Reading an antibody interface with a vacuolar ATPase F subunit

The starting design is an antibody Fv modelled against the F subunit of a vacuolar H+-transporting two-sector ATPase from Eubacteriales. All structures and binding effects described here are predictions, and none has been measured.

Target sequence: MKFYLLSDNIDTLMGMRLAGIEGKVVHGTQEVSAALDEAMAMKDVGIILMTEIALKQCPEKVMNYKLTRAEPLIVEIPDRHATANISDTISKYLAEAVGIKL

Starting design: VH: QVQLQQSGAELVKPGASVKLSCTPSGFTSIFIPVQWVKQRPEQGLEWIGRIYLREGRTKYDPKFQGKATITADTSSNTAYLQLSSLTSEDTAVYYCASNKNGRLYFYLMDYWGQGTTVTVSS VL: DIEMTQSPSSLGVSVGEKVTMSCKSSQNLFNIILIINFLAWYQQKPGQSPKLLIYWGSTRASGVPDRFTGTGSGTDFTLTISSVKAEDLAVYYCQQSSDFPLTFGAGTKLELK

Predicted structure:
């Protein structure tokens, strides 16, 4: 199972790459919408991470995917959050999104 | 309360096709994964593939591409496994299995159907 | 494909004995982001469907007695039955869910002596 990141900023992307998560920096509605469609079509991606700012560029499209697609899961994360504690931060958001208790 | 009801045993000739069914009940999620597992007599378990019942999206073990076709009918809430060009190698019990939480990518199989025996004989 | 190797292939035991069996994967099953091992154990009694015993390496499924313990991480996993009962006679399969296709080990058959 793979993760894929859609980030509004390079710092979040660089931090996630240190944890082995690939992704893309996206700006504005057109780029976010296109990148989301690409990510939803990736064969081995099970979880798409989106920064809050990126997600807010196409909130209706994100909600429609969440209501119609079992996977990949779309998980909102804070941008520029502590990259040194990436495992703890991501685990909290993922546990809530998938119903796993911490 | 969660159940997976499978269709009955099949006796078929080599070269024919067969279509097996699996009907989930008691699930609360709108995302129901149905997975298919093959077990030959006195052998281990082989994962064939899975379908999300409502969405219809499939994933296969490449070894079963061309042999197995997994489909679903949302109106009957039923998944199907079609096996084509049957040979003696296809004689097995075929299980469907699912996960109660429906959306977990972890592919846990915590609910299993009773199995459908397919016998290919000349 | 991730290969799953179980040993031994069969094991003769007496009621009340402690039993261990091994499952090894060709690839690391530990996900550092989720802090989960993508490894499950199933029990299959004669003539029955498989039953989930352990998931995520060490978590017991609902209704599974505490005599069943899963341990290990990464590539090496162990299922332990602390005191075997006659009802535990079955084949035990490990299964990885880290990558597609999902793959099972060949099984460890537990038999009474």
């Amino acid at each position: 199972m793979k993760f894929y990141l859609l980030s509004d900023n390079i710092d979040t992307l660089m931090g996630m790459r240190l944890a082995g998560i690939e992704g893309k920096v996206v700006h504005g509605t057109q780029e976010v919408s296109a990148a989301l469609d690409e990510a939803m079509a990736m064969k081995d991606v099970g979880i798409i991470l989106m920064t809050e700012i990126a997600l807010k560029q196409c909130p209706e499209k994100v909600m429609n995917y969440k209501l119609t697609r079992a996977e990949p899961l779309i998980v909102e994360i804070p941008d520029r959050h502590a990259t040194a504690n990436i495992s703890d931060t991501i685990s909290k958001y993922l546990a809530e999104a998938v119903g796993i208790k911490l | 309360q969660v159940q997976l009801q499978q269709s009955g045993a099949e006796l078929v000739k080599p070269g024919a096709s067969v279509k097996l069914s699996c009907t989930p009940s008691g699930f609360t999620s709108i995302f129901i994964p149905v997975q298919w597992v093959k077990q030959r007599p006195e052998q281990g378990l082989e994962w064939i593939g899975r379908i999300y019942l409502r969405e219809g999206r499939t994933k296969y073990d490449p070894k079963f591409q061309g042999k197995a076709t997994i489909t679903a009918d949302t109106s009957s809430n039923t998944a199907y496994l079609q096996l084509s060009s049957l040979t003696s190698e296809d004689t097995a019990v075929y299980y469907c299995a699912s996960n109660k939480n429906g959306r977990l990518y972890f592919y846990l199989m915590d609910y299993w159907g009773q199995g459908t025996t397919v016998t290919v004989s000349s | 494909d991730i290969e799953m190797t179980q040993s031994p292939s069969s094991l003769g035991v007496s009621v009340g004995e402690k039993v261990t069996m091994s499952c090894k994967s060709s690839q690391n099953l530990f996900n550092i982001i989720l802090i989960i091992n993508f490894l499950a154990w199933y029990q299959q009694k004669p003539g029955q469907s498989p039953k989930l015993l352990i998931y995520w390496g060490s978590t017991r499924a609902s209704g599974v007695p505490d005599r069943f313990t899963g341990t290990g991480s990464g590539t090496d996993f162990t299922l332990t039955i602390s005191s075997v009962k006659a009802e535990d006679l079955a084949v035990y399969y490990c299964q990885q869910s880290s990558d597609f296709p999902l793959t099972f080990g060949a099984g460890t058959k537990l038999e009474l002596k």

Binder residues are marked HC (heavy chain) or LC (light chain) and numbered sequentially along each chain. Unmarked residues belong to the target.

The heavy chain meets a target loop, with HC Phe31 against Thr68, Arg69 and Ala70. HC Glu55 forms a salt bridge with Arg69, HC Arg50 with Glu71, and HC Lys59 with Asp44. CDR-H3 reaches Met1, Leu73 and Ile100, while LC Ile33 and LC Leu34 in CDR-L1 cover a hydrophobic patch of Phe3, Ile21, Ile90 and Leu94. Each variant is built on and compared with the template, the best design so far, which is initially the starting design.

What happens with HC Tyr52Arg in CDR-H2 and LC Ile36Leu in CDR-L1?

Result: The variant is far less likely to bind, by the model, and has no reliable pose. HC Tyr52 packs on Ala70 and Glu71 and hydrogen-bonds to the latter, whereas LC Ile36 only grazes Ile100. Losing the ring may matter, but the two mutations cannot be separated.

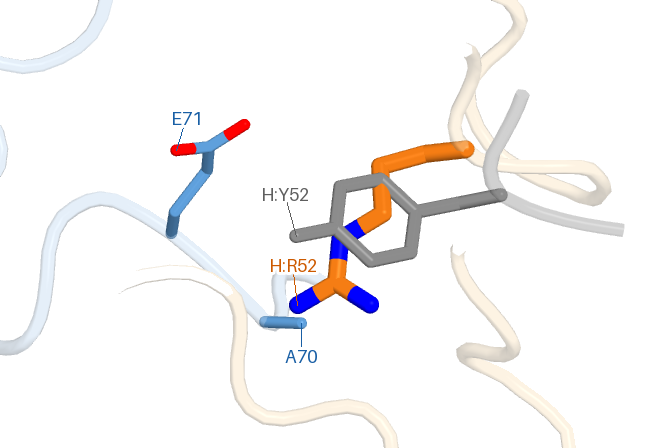
HC Tyr52Arg beside Ala70 and Glu71, with the old side chain gray, the new one orange and target residues blue. In every panel, a dashed line is a polar contact in that particular model; the description keeps to bonds found in a majority of the models.

How does the template respond to HC Glu55Asp in CDR-H2 with LC Ile33Ala?

Result: The predicted effect is negative. The shorter HC Asp55 keeps a hydrogen bond to the Ala70 backbone but loses the salt bridge and packing with Arg69. LC Ala33 still touches Phe3 but gives up Ile21 and Ile90. Both positions probably need their reach.

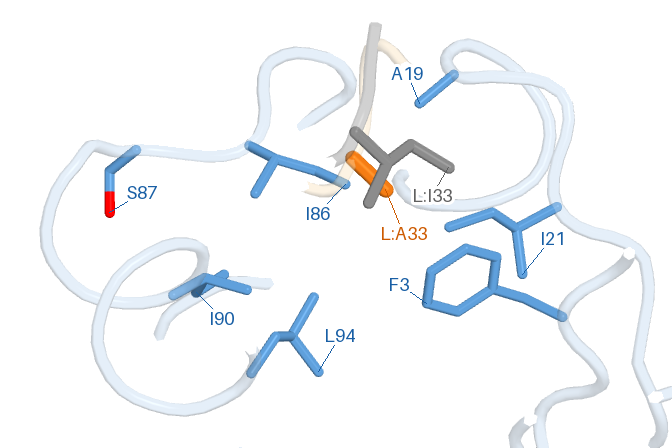
LC Ile33Ala with Phe3, Ile21 and Ile90.

What do HC Ile30Leu in CDR-H1 and HC Arg57Phe in CDR-H2 do?

Result: They are expected to reduce affinity. HC Leu30 makes fuller contact with Leu67, but HC Phe57 finds no lasting partner. The arginine, despite the like charge, lies against Arg69 and hydrogen-bonds to the Glu71 backbone, a bond that a phenyl ring cannot make.

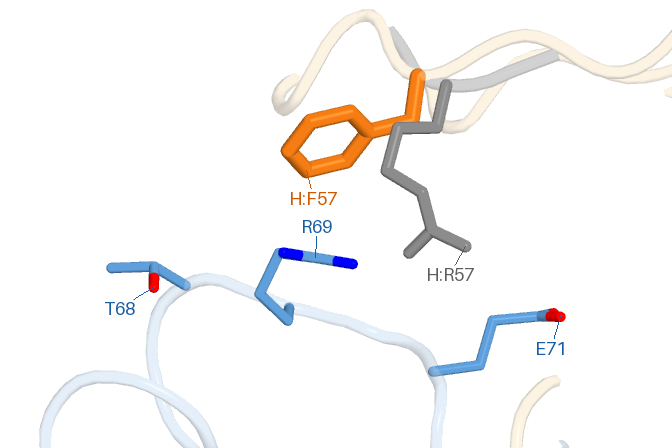
HC Arg57Phe near Thr68, Arg69 and Glu71.

What follows from HC Tyr105Phe in CDR-H3 with LC Leu34Gly?

Result: Binding becomes less likely, by the model. HC Phe105 moves from Met1 to Val98, and LC Gly34 has no side chain to cover Phe3 and Leu94. The pose shifts and LC Ile33 also leaves Phe3, suggesting a loosened hold on the hydrophobic patch.

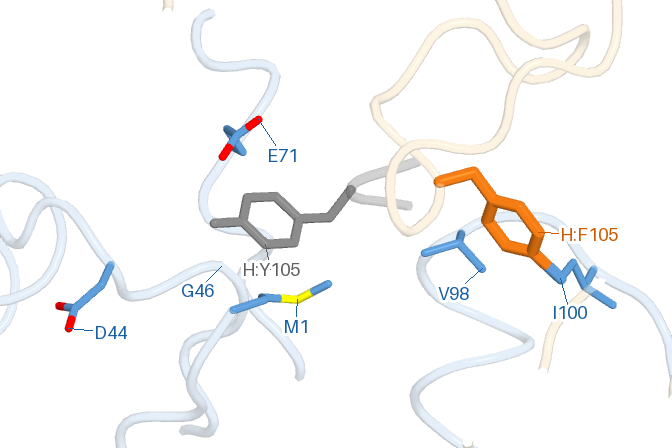
HC Tyr105Phe with Met1, Glu71 and Val98.

How do HC Phe31Glu in CDR-H1 and HC Glu55Trp fare together?

Result: The predicted effect is strongly negative, and the model cannot place the binder with confidence. A carboxylate replaces the ring lying along Thr68 to Ala70, and a bulky indole replaces the acidic partner of Arg69. Either could disrupt the fit to this loop.

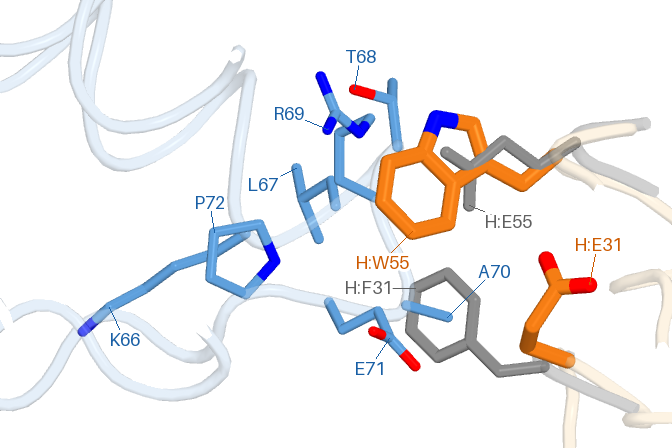
HC Glu55Trp and HC Phe31Glu beside Thr68, Arg69 and Ala70, with the variant laid onto the template's pose.

What about HC Glu55Leu with LC Ser98Phe in CDR-L3?

Result: This pair is expected to reduce affinity sharply, and no dependable pose emerges. Leucine cannot form the salt bridge with Arg69. LC Ser98 bonds to Met1 backbone to backbone, which phenylalanine could also do in principle, though its ring may crowd the site.

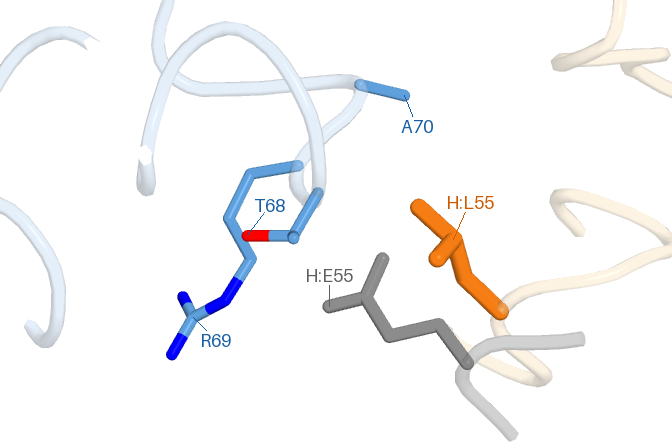
HC Glu55Leu next to Thr68, Arg69 and Ala70.

What is the effect of HC Arg103Gln in CDR-H3 and LC Leu34Pro?

Result: The model rates this variant less likely to bind. HC Gln103 keeps the packing on Leu73 and adds a hydrogen bond to the Ala70 backbone. LC Pro34, however, trades Phe3 and Leu94 for Ser87, and LC Ile33 loses Ile21. The lost hydrophobic cover seems the likelier cause.

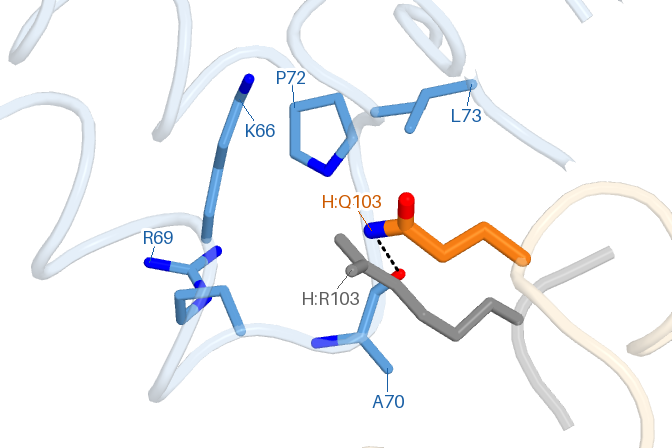
HC Arg103Gln with Ala70 and Leu73.

How does HC Lys59Gln in CDR-H2 combine with LC Leu34Tyr?

Result: A large drop in affinity is expected, with no trustworthy pose. Glutamine lacks the charge with which HC Lys59 pairs with Asp44. Tyrosine is larger and more polar than leucine and may fit poorly against Phe3 and Leu94.

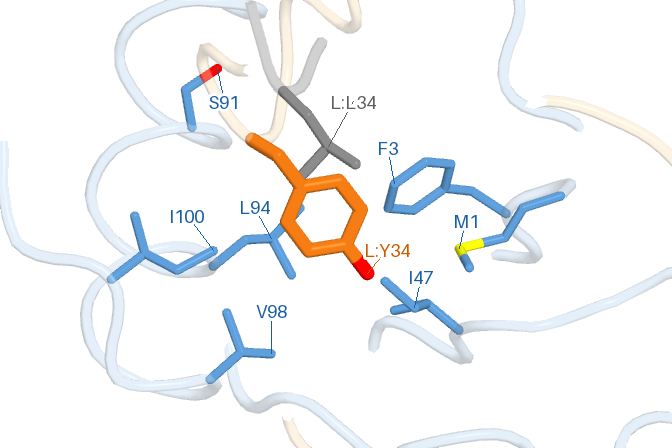
LC Leu34Tyr among Phe3, Ile47 and Leu94.

What happens when CDR-L1 takes LC Ile33Thr and LC Phe38His?

Result: Binding is much less likely, by the model, and the pose is unresolved. LC Ile33 sits on Phe3, Ile21 and Ile90, and LC Phe38 on Met1. Both replacements keep roughly the old shape but add polarity, which probably suits these nonpolar partners badly.

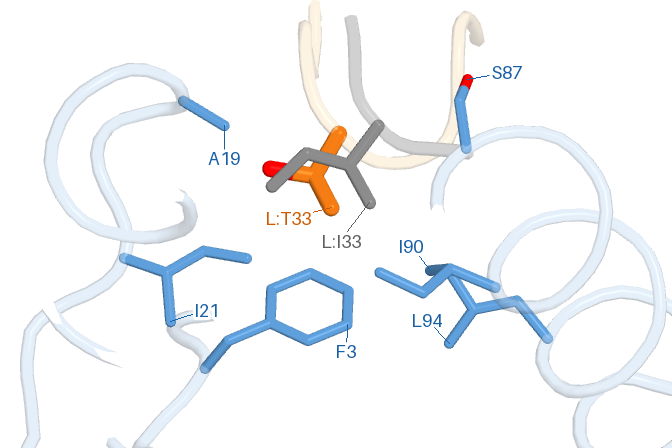
LC Ile33Thr with Phe3, Ile21 and Ile90.

What comes of HC Tyr107Val in CDR-H3 and LC Asn31Arg in CDR-L1?

Result: The predicted effect is negative, and the binder's placement is uncertain. Valine cannot make the hydrogen bond from HC Tyr107 to Glu71. LC Asn31 only brushes Met1 and Phe3, where a long, charged arginine may be hard to accommodate.

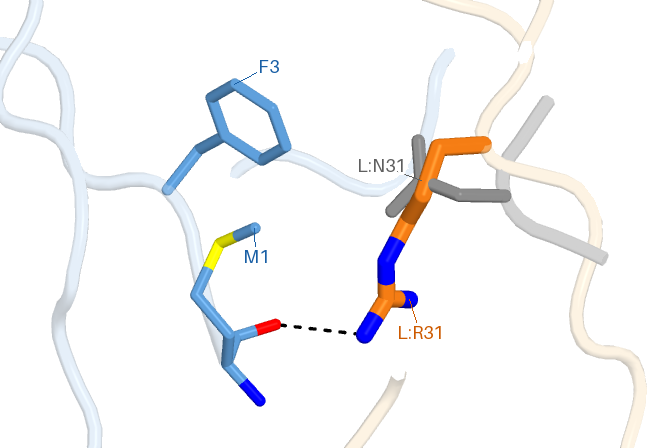
LC Asn31Arg near Met1 and Phe3.

What does HC Tyr52Arg do when paired with HC Lys59Glu?

Result: The combination is expected to reduce affinity. HC Arg52 forms a salt bridge and a backbone hydrogen bond with Glu71, so arginine can be accommodated here, although the Ala70 packing goes. HC Glu59 loses both Lys43 and Asp44, plausibly repelled by the latter. HC Arg57 also abandons Arg69 and Glu71 for the backbone of Met40 to Met42.

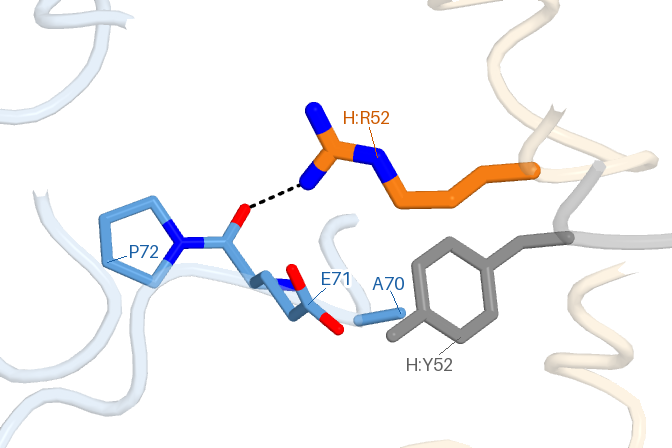
HC Tyr52Arg with Ala70, Glu71 and Pro72.

How do HC Leu104Gln in CDR-H3 and LC Ile32Arg in CDR-L1 affect the design?

Result: The predicted effect is neutral, and the template stays. HC Gln104 reaches Val98, where leucine has no stable contact. LC Arg32 packs on Ala19 and bonds to its backbone, but the bond from the LC Ile32 backbone to Ser87 disappears, and LC Ile33 loses Ile90. Gains and losses may cancel.

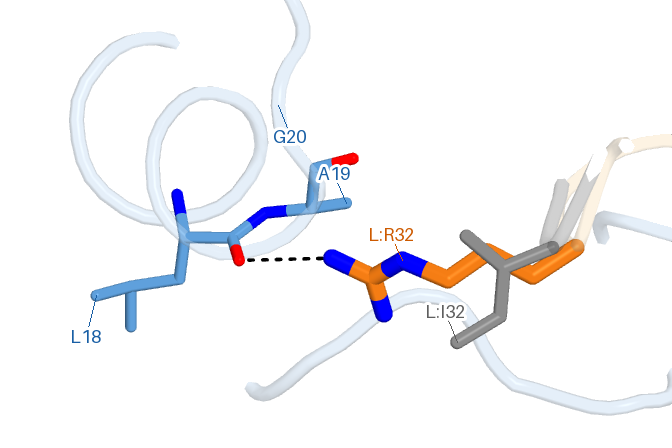
LC Ile32Arg beside Leu18, Ala19 and Gly20.

What happens when CDR-H3 takes HC Leu104Thr and HC Tyr105Trp?

Result: The variant is more likely to bind, by the model, and becomes the template. HC Thr104, like leucine, has no regular target contact, and HC Trp105 packs on Met1 as tyrosine does. HC Phe31 gains Leu67 and LC Leu34 gains Ile100, while the CDR-L1 contacts with Ile90 and Leu94 lapse. The broader indole may cover Met1 better, but the contacts do not clearly explain the gain.

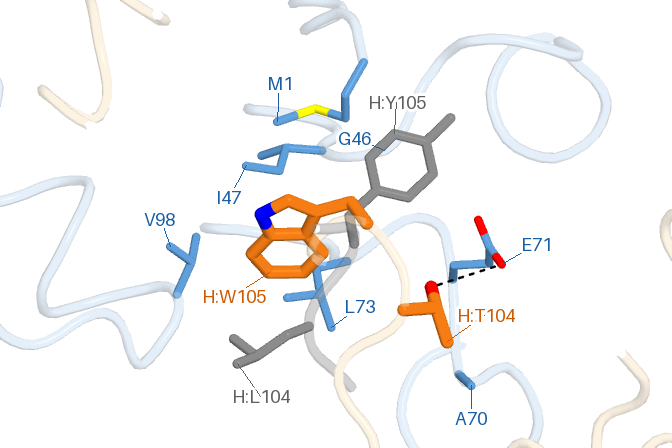
HC Tyr105Trp and HC Leu104Thr with Met1, Glu71 and Leu73.

What do HC Phe31Tyr and HC Arg103Tyr do on this template?

Result: They are expected to enhance affinity, and both carry forward into the new template. HC Tyr31 keeps Arg69 and Ala70 and exchanges packing on Leu67 and Thr68 for a hydrogen bond to the Lys66 backbone. HC Tyr103 extends from Leu73 to Ala70, Val98 and Ile100, a nonpolar surface that should suit a ring better than a charge. HC Trp105 also gains a hydrogen bond to Glu71 and HC Phe106 reaches Leu94, though CDR-L1 loses Ile47 and Ile100. Neither mutation can be credited alone.

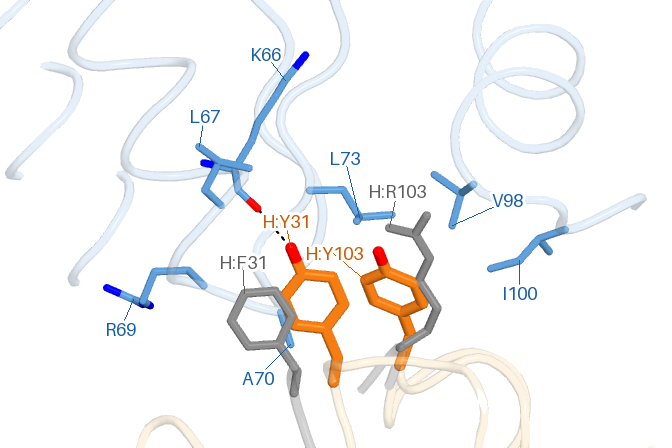
HC Phe31Tyr and HC Arg103Tyr with Lys66, Ala70, Leu73, Val98 and Ile100.

How does the template respond to HC Arg57Asn with HC Trp105Ala?

Result: The predicted effect is heavily negative, with no well-defined pose. Alanine offers neither the indole's surface for Met1 nor its hydrogen bond to Glu71. Asparagine may be too short to lie along Arg69 and reach the Glu71 backbone as arginine does.

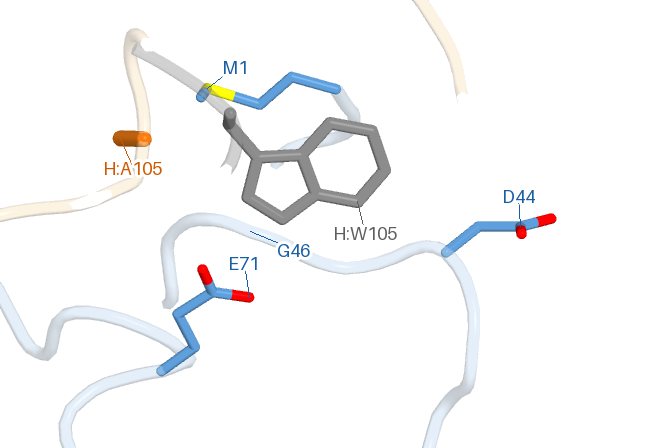
HC Trp105Ala near Met1 and Glu71.

What follows from HC Phe106Ser in CDR-H3 and LC Leu34Arg?

Result: The model finds binding far less likely and settles on no convincing pose. In the template, HC Phe106 covers Leu94 and Ile100, and LC Leu34 covers Phe3 and Leu102. A small hydroxyl and a positive charge are probably poor substitutes on this oily surface.

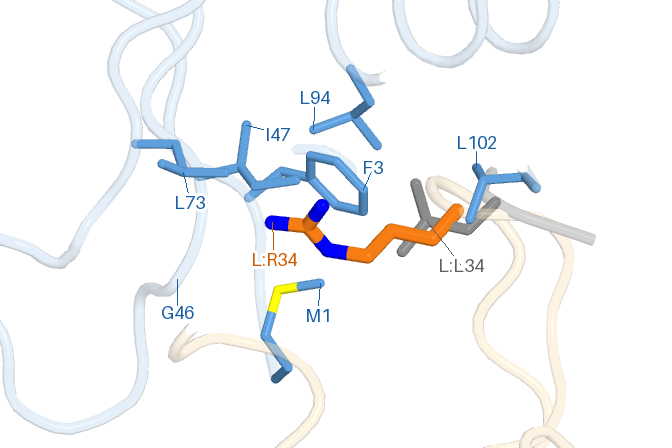
LC Leu34Arg with Phe3, Leu94 and Leu102, the variant laid onto the template's pose.

How do HC Trp105Val and LC Phe38Leu fare?

Result: They are expected to reduce affinity greatly. HC Val105 touches Met1 and Leu73 but cannot hydrogen-bond to Glu71, although HC Tyr107 picks up such a bond. LC Leu38 loses Met1, and HC Asn101 and HC Tyr107 leave Ile100. Smaller aliphatic groups apparently cannot replace both rings around Met1.

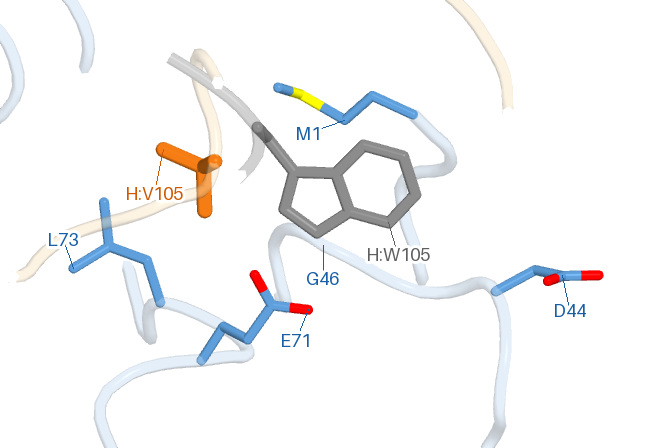
HC Trp105Val with Met1, Glu71 and Leu73.

What is the effect of HC Tyr103Gly with LC Ile36Trp?

Result: Binding is much less likely, by the model, and the pose is in doubt. Glycine removes the ring spanning Ala70, Leu73, Val98 and Ile100 and may make CDR-H3 more flexible. Tryptophan adds bulk where LC Ile36 only skims Leu102, so crowding could also contribute.

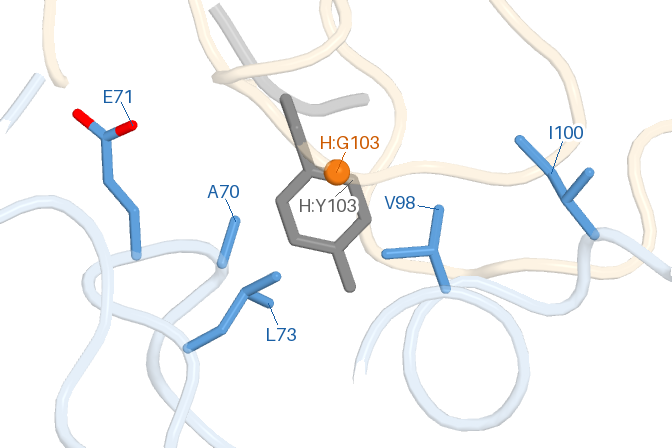
HC Tyr103Gly with Ala70, Leu73, Val98 and Ile100.

The best design overall carries HC Phe31Tyr, HC Arg103Tyr, HC Leu104Thr and HC Tyr105Trp, with the light chain unchanged. By the model it is far more likely to bind than the starting design, and its predicted interface is moderately confident.

Final design: VH: QVQLQQSGAELVKPGASVKLSCTPSGFTSIYIPVQWVKQRPEQGLEWIGRIYLREGRTKYDPKFQGKATITADTSSNTAYLQLSSLTSEDTAVYYCASNKNGYTWFYLMDYWGQGTTVTVSS VL: DIEMTQSPSSLGVSVGEKVTMSCKSSQNLFNIILIINFLAWYQQKPGQSPKLLIYWGSTRASGVPDRFTGTGSGTDFTLTISSVKAEDLAVYYCQQSSDFPLTFGAGTKLELK

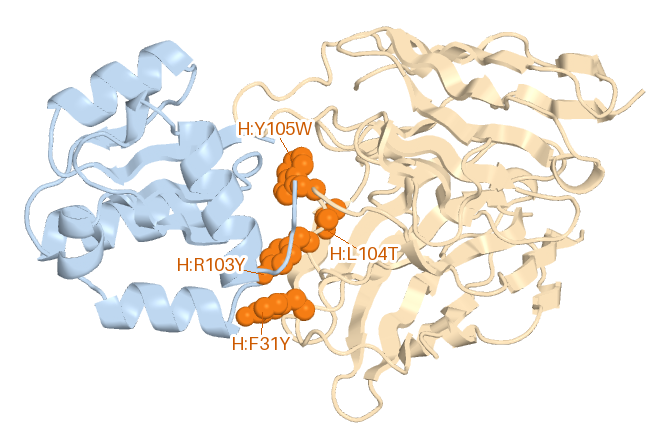
The final complex, with the target pale blue, the binder pale orange and side chains that differ from the start as orange spheres.

For this target, the predictions favor an aromatic CDR-H3: tyrosine at HC 103 across Ala70, Leu73, Val98 and Ile100, tryptophan at HC 105 against Met1 and Glu71, and phenylalanine at HC 106 on Leu94 and Ile100. In the light chain they favor keeping aliphatic LC Ile33 and LC Leu34 over Phe3 and its neighbors, with the rings of LC Phe38 on Met1 and LC Trp56 on Ile100 to Leu102.

Along Lys66 to Glu71, the favored side chains both pack and hydrogen-bond, often to the backbone: HC Tyr31, HC Tyr52, HC Glu55 and HC Arg57, with HC Lys59 bonding to the Lys43 backbone nearby. The starting salt bridges are absent from the final model, so packing and hydrogen bonds appear to carry this interface.

The predictions argue against shrinking the aromatic anchors, placing small, polar or charged groups at LC 33 and LC 34, and shortening or reversing the charged side chains of CDR-H2. Because every variant changes two residues, these preferences are inferences from pairs.